Point mutations in a minibinder against a DUF7661 domain-containing protein

The target was a DUF7661 domain-containing protein from Gammaproteobacteria: MRLFFNVFGNKMSVERKGEEWLLYQESDTSIRRRVYDIYIPSDIDCDQLAQYLADMYHENATERFSSVEKIKP

The starting minibinder was: SKERVMMLFRELKELFEEKKIDVSGYSRKEKQAYLLITNKGVEEFEKIWDKIPEKRQVNVLRIFRVLLREALNQ

The predicted pose of the binder on its target:
């Protein structure tokens, strides 16, 4: 299961694999890259992921992009 | 450097295992580093390190040094 987010203008995805959430930097032109220096606790629900990413990346918020939104793939 | 960050990772991991460190006042970046240190094994993190972009590696090293200073002050 993969969930896609607009993280303050940056397309990212989160994938559940076993007891771990994997975070990826998406790209329209290249293979997605896994983000290894951000840890997402396994007990974060799918419904909480947008808020968790918003908290982790809050410094990237801008007037144009003020929140993290779940988006279509 | 990889050697320096791995030395800090091991030292912090041992420290967090030996002491009940209060992390409630840590910044978001400090809490993220704490979670990496407490949820990733030493060998696993060593492999991960090579996959972190160099620009972000600098930030990880800086935060580990801050964590060590803060943990030793408790």
């Amino acid at each position: 299961m993969r969930l896609f987010f607009n993280v303050f203008g940056n397309k990212m995805s989160v994938e559940r694999k076993g007891e771990e959430w994997l975070l990826y930097q998406e790209s329209d032109t290249s293979i997605r890259r896994r983000v290894y220096d951000i840890y997402i606790p396994s007990d974060i629900d799918c419904d909480q992921l947008a808020q968790y990413l918003a908290d982790m990346y809050h410094e990237n918020a801008t007037e144009r992009f003020s929140s993290v939104e779940k988006i279509k793939p | 450097s990889k050697e320096r960050v791995m030395m800090l990772f091991r030292e912090l991991k041992e420290l967090f295992e030996e002491k009940k460190i209060d992390v409630s006042g840590y910044s978001r970046k400090e809490k993220q580093a704490y979670l990496l240190i407490t949820n990733k094994g030493v060998e696993e993190f060593e492999k991960i390190w090579d996959k972190i972009p160099e620009k972000r590696q600098v930030n990880v090293l800086r935060i580990f040094r801050v964590l060590l200073r803060e943990a030793l002050n408790q």

All structures and binding effects described here were computed, and none was measured.

1. The predicted affinity with Asn39Asp trailed that of the starting design by a wide margin. Binder Asn39, on helix 2, had rested against target Tyr39 and hydrogen-bonded to it. With aspartate there, the binder could not be placed reliably on the target. The two side chains are nearly the same size, so the likely problem was a negative charge, which is costly to shield from water beside an aromatic ring. The start remained the working design.

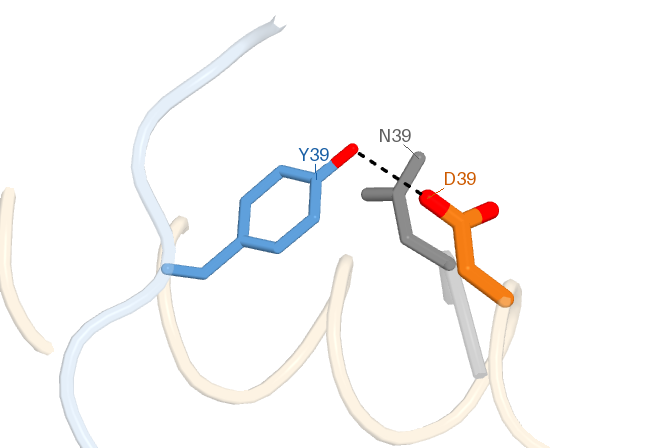
Asn39Asp beside target Tyr39, with the old side chain in gray, the new one in orange and the target in blue. Only one of the repeated predictions is pictured each time, with dashes for its possible hydrogen bonds; the discussion ignores those that don't recur across predictions.

2. With Leu35Asp in place, the binder was predicted to underperform the working design badly. Binder Leu35 sat one helical turn before Asn39 and leaned on the same target Tyr39. No trustworthy binding arrangement emerged for the variant, plausibly because a short carboxylate could not replace the hydrophobic cover that leucine gave the ring. Leucine stayed.

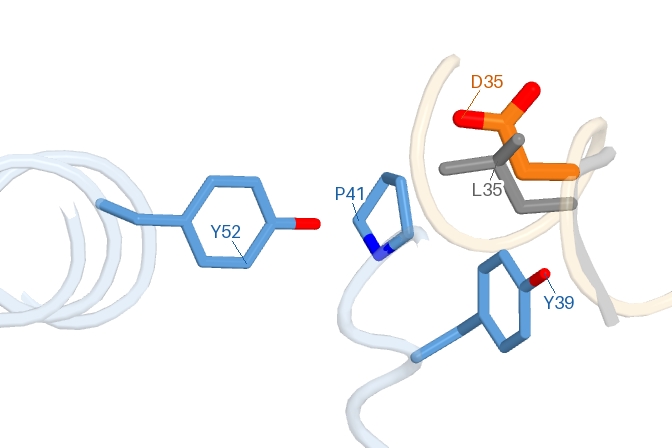
Leu35Asp with target Tyr39, Pro41 and Tyr52.

3. The Lys40Arg variant was built from the working design and was predicted to be the stronger binder. In the loop after helix 2, binder Lys40 had formed a salt bridge with target Glu20 and touched target Tyr39, while lying near the positive charge of target Arg34. Arginine did all the same things, so its own contacts did not explain the gain. Elsewhere, binder Ile52 came into contact with target Asp37, which may have helped. Lys40Arg was carried forward.

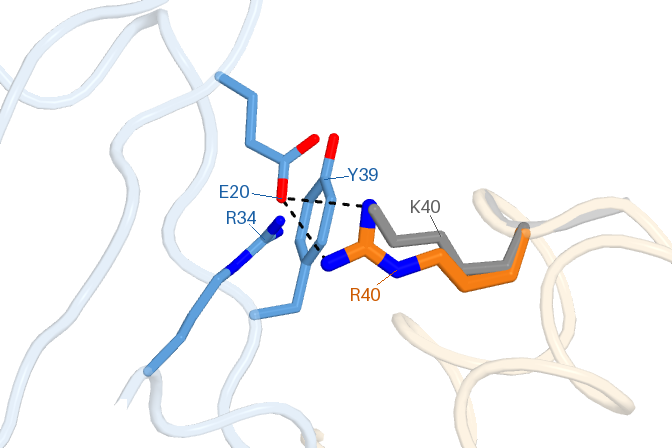
Lys40Arg with target Glu20, Arg34 and Tyr39.

4. The bottom line on Leu36Tyr/Arg40Met was much poorer predicted binding. Binder Leu36, on helix 2, had lain against target Asp37, and binder Arg40 had paired with target Glu20. The variant's position on the target was too uncertain to show what replaced those contacts. Tyrosine adds bulk and methionine cannot form a salt bridge, but this step did not separate their effects. Both mutations were dropped.

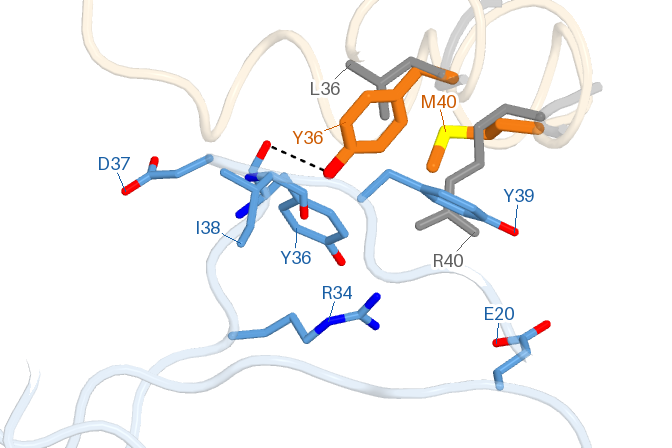
Leu36Tyr/Arg40Met with target Glu20, Arg34 and Tyr36 through Tyr39.

5. The predicted affinity conferred by Arg40Tyr roughly equalled that of the working design. The new tyrosine still touched target Tyr39, but both the salt bridge to target Glu20 and the like-charge encounter with target Arg34 were gone. Losing an attraction and a repulsion together may have evened out, and the salt bridge itself appeared dispensable. Arginine was retained.

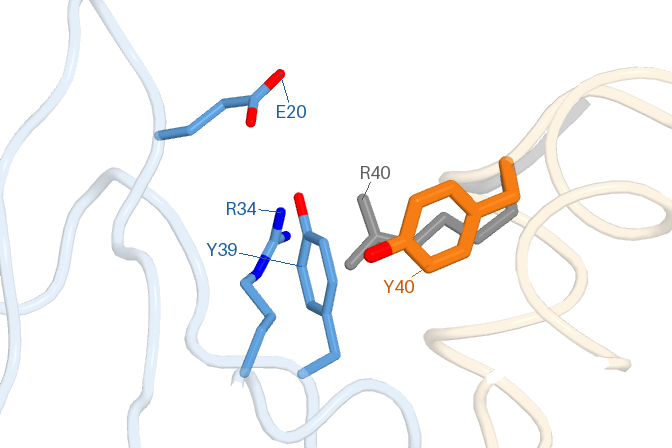
Arg40Tyr with target Glu20, Arg34 and Tyr39.

6. With Arg56Lys in place, the modelled binder appeared to match the working design. Binder Arg56, on helix 4, had lain against target Asp37 and formed a salt bridge with it, and lysine preserved both interactions. Either long, positive side chain seemed to suit this aspartate. The working design was unchanged.

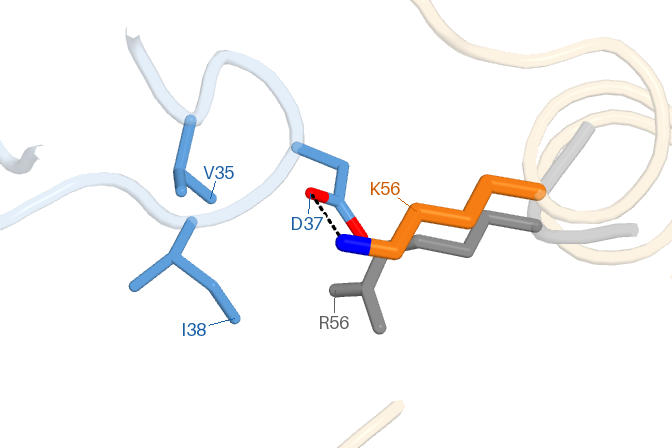
Arg56Lys with target Val35, Asp37 and Ile38.

7. The Ile52Ala variant came out as a weaker predicted binder than the working design. Binder Ile52, in the loop between helices 3 and 4, had touched target Asp37, whereas alanine made no consistent contact. Binder Lys51 also lost its hold on target Tyr36. Farther off, binder Arg28 traded packing against target His58 for a salt bridge to target Asp55 and contact with target Met56, and binder Arg40 gained a hydrogen bond to the backbone of target Tyr36. These gains apparently did not repay the lost packing, and isoleucine stayed.

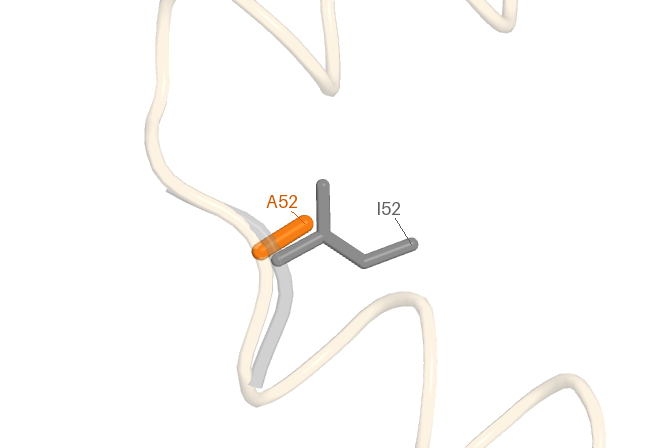
Ile52Ala, with the old binder laid onto the new pose and no target residue near enough to draw.

8. For Arg28Glu, the bottom line was poorer predicted binding. In the working design, binder Arg28 on helix 2 lay along target Asp55 and His58, but glutamate only grazed target Asp55 and Met56. A shorter side chain offers less packing surface, and a negative one was probably unwelcome next to an aspartate. The mutation was discarded.

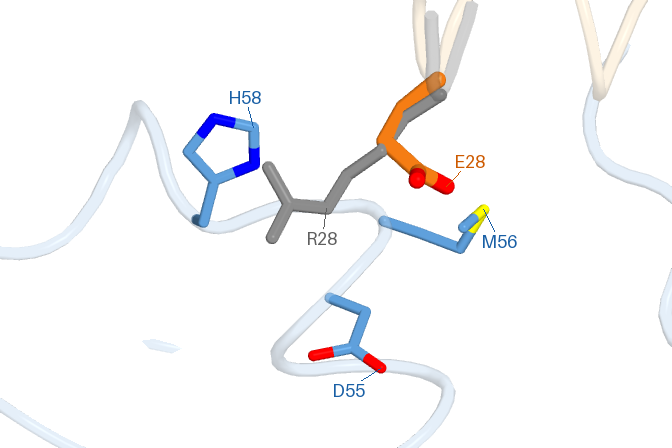
Arg28Glu with target Asp55, Met56 and His58.

9. The computed affinity with Arg56Tyr fell far below that of the working design. Tyrosine removed the charge that had paired binder Arg56 with target Asp37, and no dependable complex was obtained. Read alongside the tolerated lysine, this suggested that the position needed a flexible cation, for which a neutral ring was no substitute. Arginine stayed.

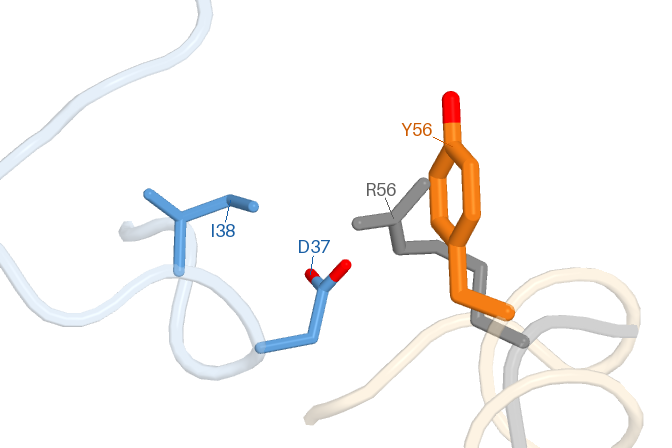
Arg56Tyr with target Asp37 and Ile38.

10. With Ile48Leu in place, the binder was predicted to underperform the working design. Binder Ile48, on helix 3, had rested on target Tyr36, and leucine did too, so the contacts left the loss unexplained. Moving the side chain's branch point may have altered the fit against the ring or within the binder. Isoleucine was kept.

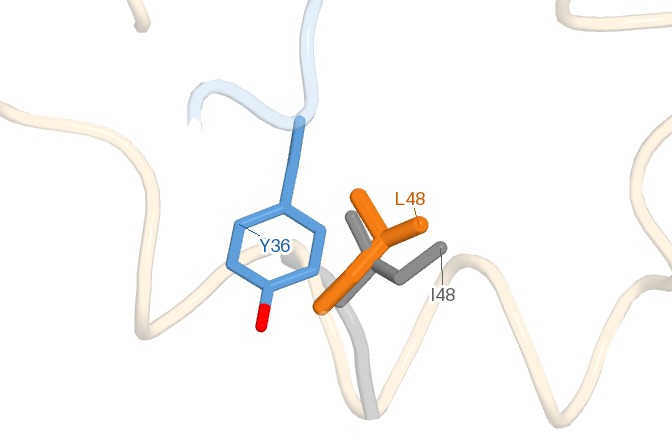
Ile48Leu with target Tyr36.

11. The Leu36Phe variant was predicted to be neither clearly stronger nor weaker than the working design. Phenylalanine kept leucine's contact with target Asp37 and also reached target Tyr39, while binder Arg28 gained a salt bridge to target Asp55. However, binder Gln32 lost its packing against target Ile38 and Tyr39, along with its hydrogen bond to the latter's backbone. The larger ring seemed to gain contact at a neighbour's expense, and it was not adopted.

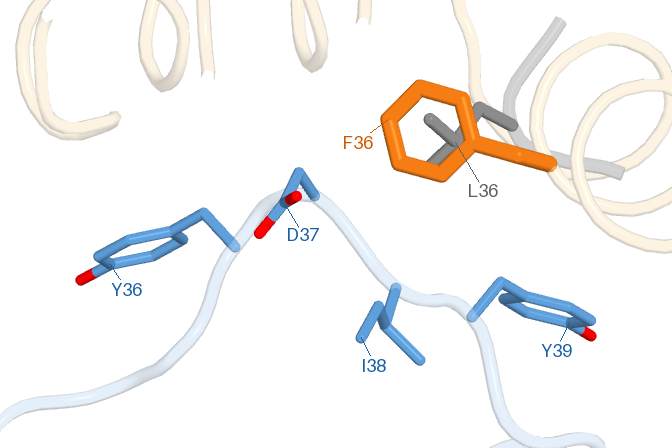
Leu36Phe with target Tyr36, Asp37, Ile38 and Tyr39.

12. The bottom line on Arg28Met/Asn39His was improved predicted binding. Binder Met28 lay against target Asp55 and Met56, where arginine had touched target Asp55 and His58. Binder His39 stayed against target Tyr39 without asparagine's hydrogen bond, and binder Lys29 gained a hydrogen bond to the backbone of target Met56. Methionine against methionine and ring against ring are both reasonable pairings, but neither mutation was tested alone, so neither could take the credit. Both entered the working design.

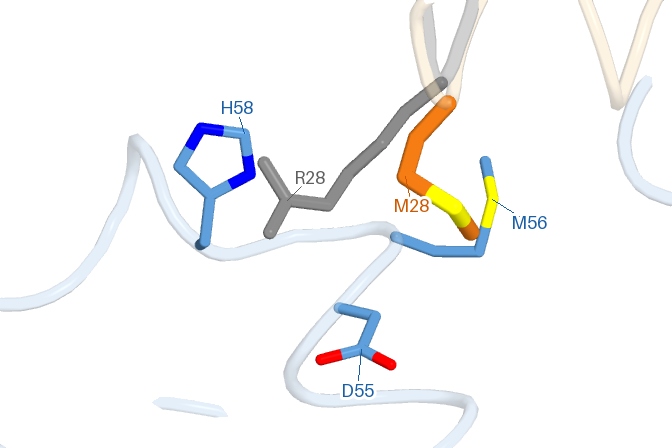
Arg28Met with target Asp55, Met56 and His58.

13. The predicted affinity conferred by Gln32Asn far exceeded that of the working design. On helix 2, binder Gln32 had touched target Ile38, Tyr39 and Met56, with hydrogen bonds to target Tyr52 and the backbone of target Tyr39. Asparagine, one methylene shorter, bonded to the backbones of both target Asp37 and Tyr39 and still touched target Met56. Binder Leu35 now also reached target Pro41, and binder Ile52 reached target Tyr36. The shorter amide probably matched the target loop's backbone better and let the surfaces settle together. It was carried forward.

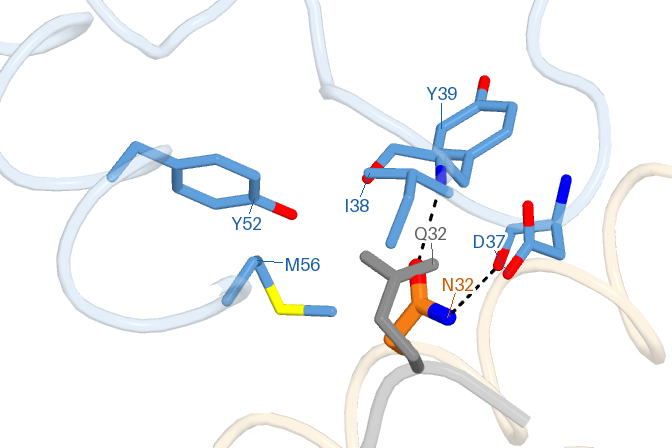
Gln32Asn with target Asp37, Ile38, Tyr39, Tyr52 and Met56.

14. With Arg56Glu in place, the binder was predicted to fall far short of the working design. The mutation put a negative charge where binder Arg56 had formed its salt bridge with target Asp37, and the variant found no convincing placement. Repulsion between carboxylates was the likely cause, in keeping with the need for a cation suggested by steps 6 and 9. Arginine stayed.

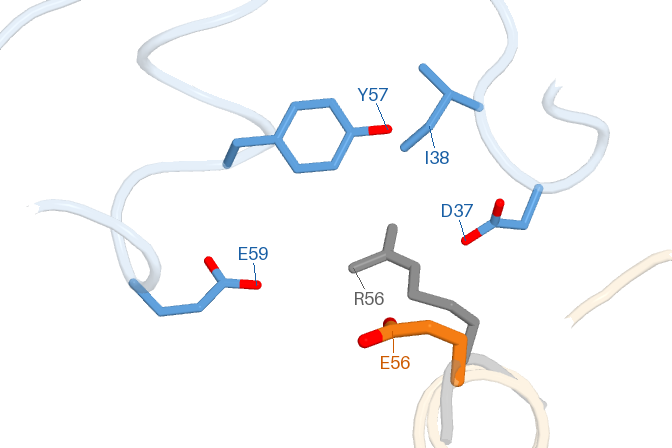
Arg56Glu laid onto the earlier design's pose, with target Asp37, Ile38, Tyr57 and Glu59.

15. The Leu36Val variant, built from the working design, was by far the weaker predicted binder. Leucine had sat against target Asp37, but valine only brushed target Asp37 and Tyr39. Binder Arg40 lost contact with target Tyr39 and gained a hydrogen bond to the backbone of target Tyr36, while binder Asn32 picked up target Ile38. Valine probably lacked the reach of leucine or phenylalanine, and its beta branching is also less suited to a helix. It was dropped.

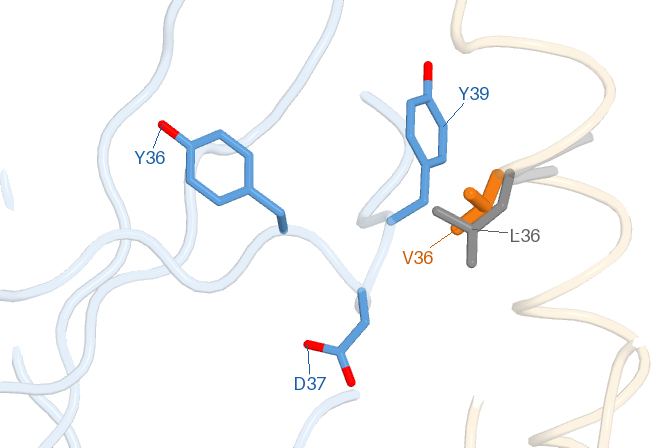
Leu36Val with target Tyr36, Asp37 and Tyr39.

16. For Leu36Phe/Lys51Arg, the upshot was much poorer predicted binding. Binder Phe36 touched target Tyr39 instead of Asp37. On helix 3, binder Arg51 kept lysine's contact with target Tyr36 and added a hydrogen bond to it. Binder Asn32 lost its bond to the backbone of target Asp37, gaining one to target Tyr52 and contact with target Ile38, while binder Lys29 replaced Met28 against target Met56. Phenylalanine had been neutral when binder position 32 was glutamine and may have disturbed the asparagine here, but Lys51Arg could not be ruled out. Neither mutation was kept.

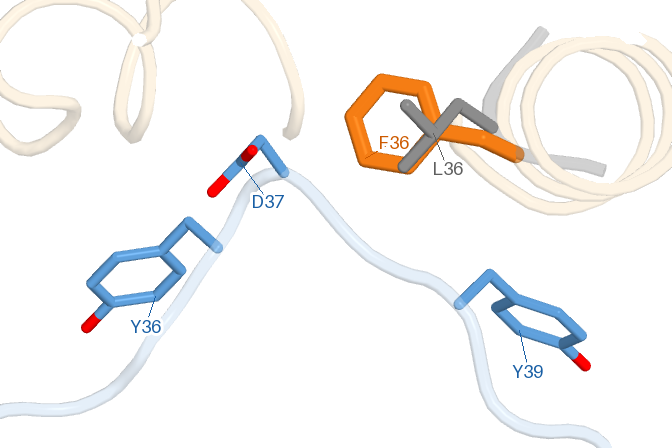
Leu36Phe with target Tyr36, Asp37 and Tyr39.

17. The predicted affinity with Ile52Glu lagged far behind that of the working design. Binder Ile52 had covered target Tyr36 and Asp37. Glutamate touched only the aspartate, bringing two negative charges together. Binder Lys51 also lost its packing against target Tyr36, as did binder Arg56 against target Asp37. As with alanine, hydrophobic surface was removed, and repulsion probably added to the cost. Isoleucine stayed.

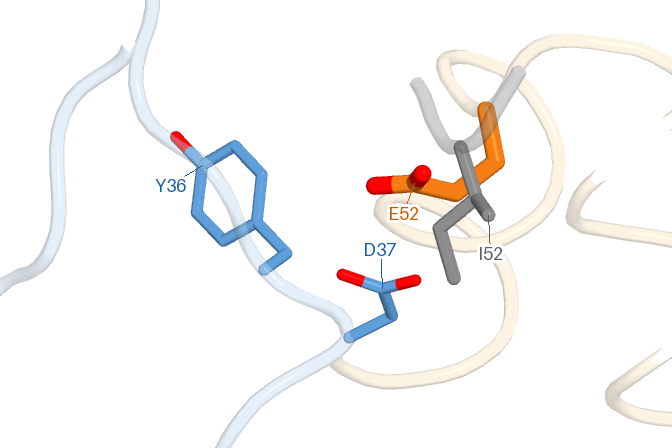
Ile52Glu with target Tyr36 and Asp37.

18. With Lys29Asn/Leu35Tyr in place, the binder was predicted to do far worse than the working design. Binder Lys29, on helix 2, had formed a salt bridge with target Glu59, whereas asparagine merely skimmed target Met56. Binder Tyr35 kept leucine's partners, target Tyr39 and Pro41. The lost salt bridge was the most visible change, though tyrosine's bulk could also have contributed. Both mutations were discarded.

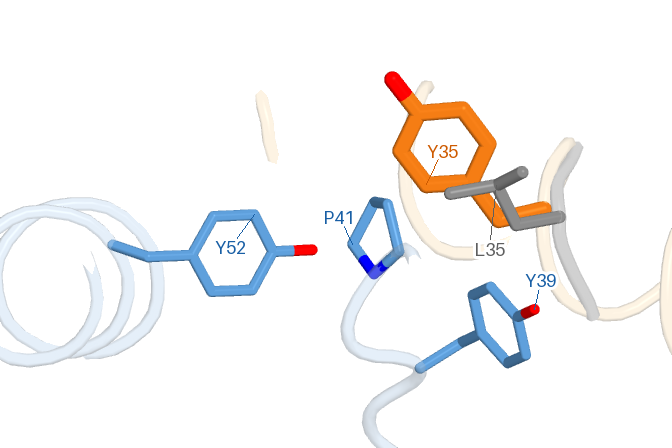
Leu35Tyr with target Tyr39, Pro41 and Tyr52.

The best design overall carried Arg28Met/Gln32Asn/Asn39His/Lys40Arg. Its interface was modelled with confidence, and it was predicted to bind far better than the start. Its sequence was: SKERVMMLFRELKELFEEKKIDVSGYSMKEKNAYLLITHRGVEEFEKIWDKIPEKRQVNVLRIFRVLLREALNQ

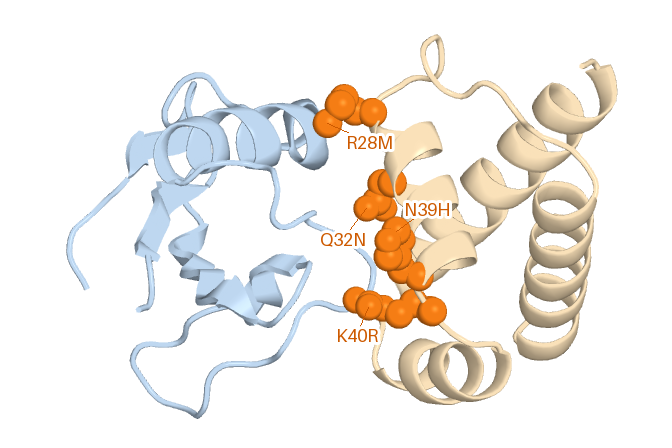
The final complex, with the target in pale blue, the binder in pale orange and the side chains that differ from the start as orange spheres.

Taken together, the predictions favored a binder fitted closely around the target loop from Tyr36 to Pro41. Asparagine at binder position 32 gave the clearest gain, with hydrogen bonds to that loop's backbone. Around target Tyr39, the favored binder residues were leucine at 35 and histidine at 39, the latter tested only together with methionine at 28, which lay against the target helix. Binder position 40 did about equally well with arginine or tyrosine. Target Tyr36 and Asp37 were best served by hydrophobic binder side chains of particular shapes: isoleucine at 48 and 52, and leucine at 36. A positive charge, arginine or lysine, was favored at binder position 56 opposite target Asp37, and binder Lys29 was probably worth keeping for target Glu59.

The predictions disfavored acidic side chains at binder positions 28, 35, 39, 52 and 56, all facing a target surface rich in carboxylates and tyrosines. They also argued against shortening binder Leu36 or Ile52, replacing the cation at binder position 56 with a neutral ring, or assuming that a mutation as mild as Ile48Leu would be harmless.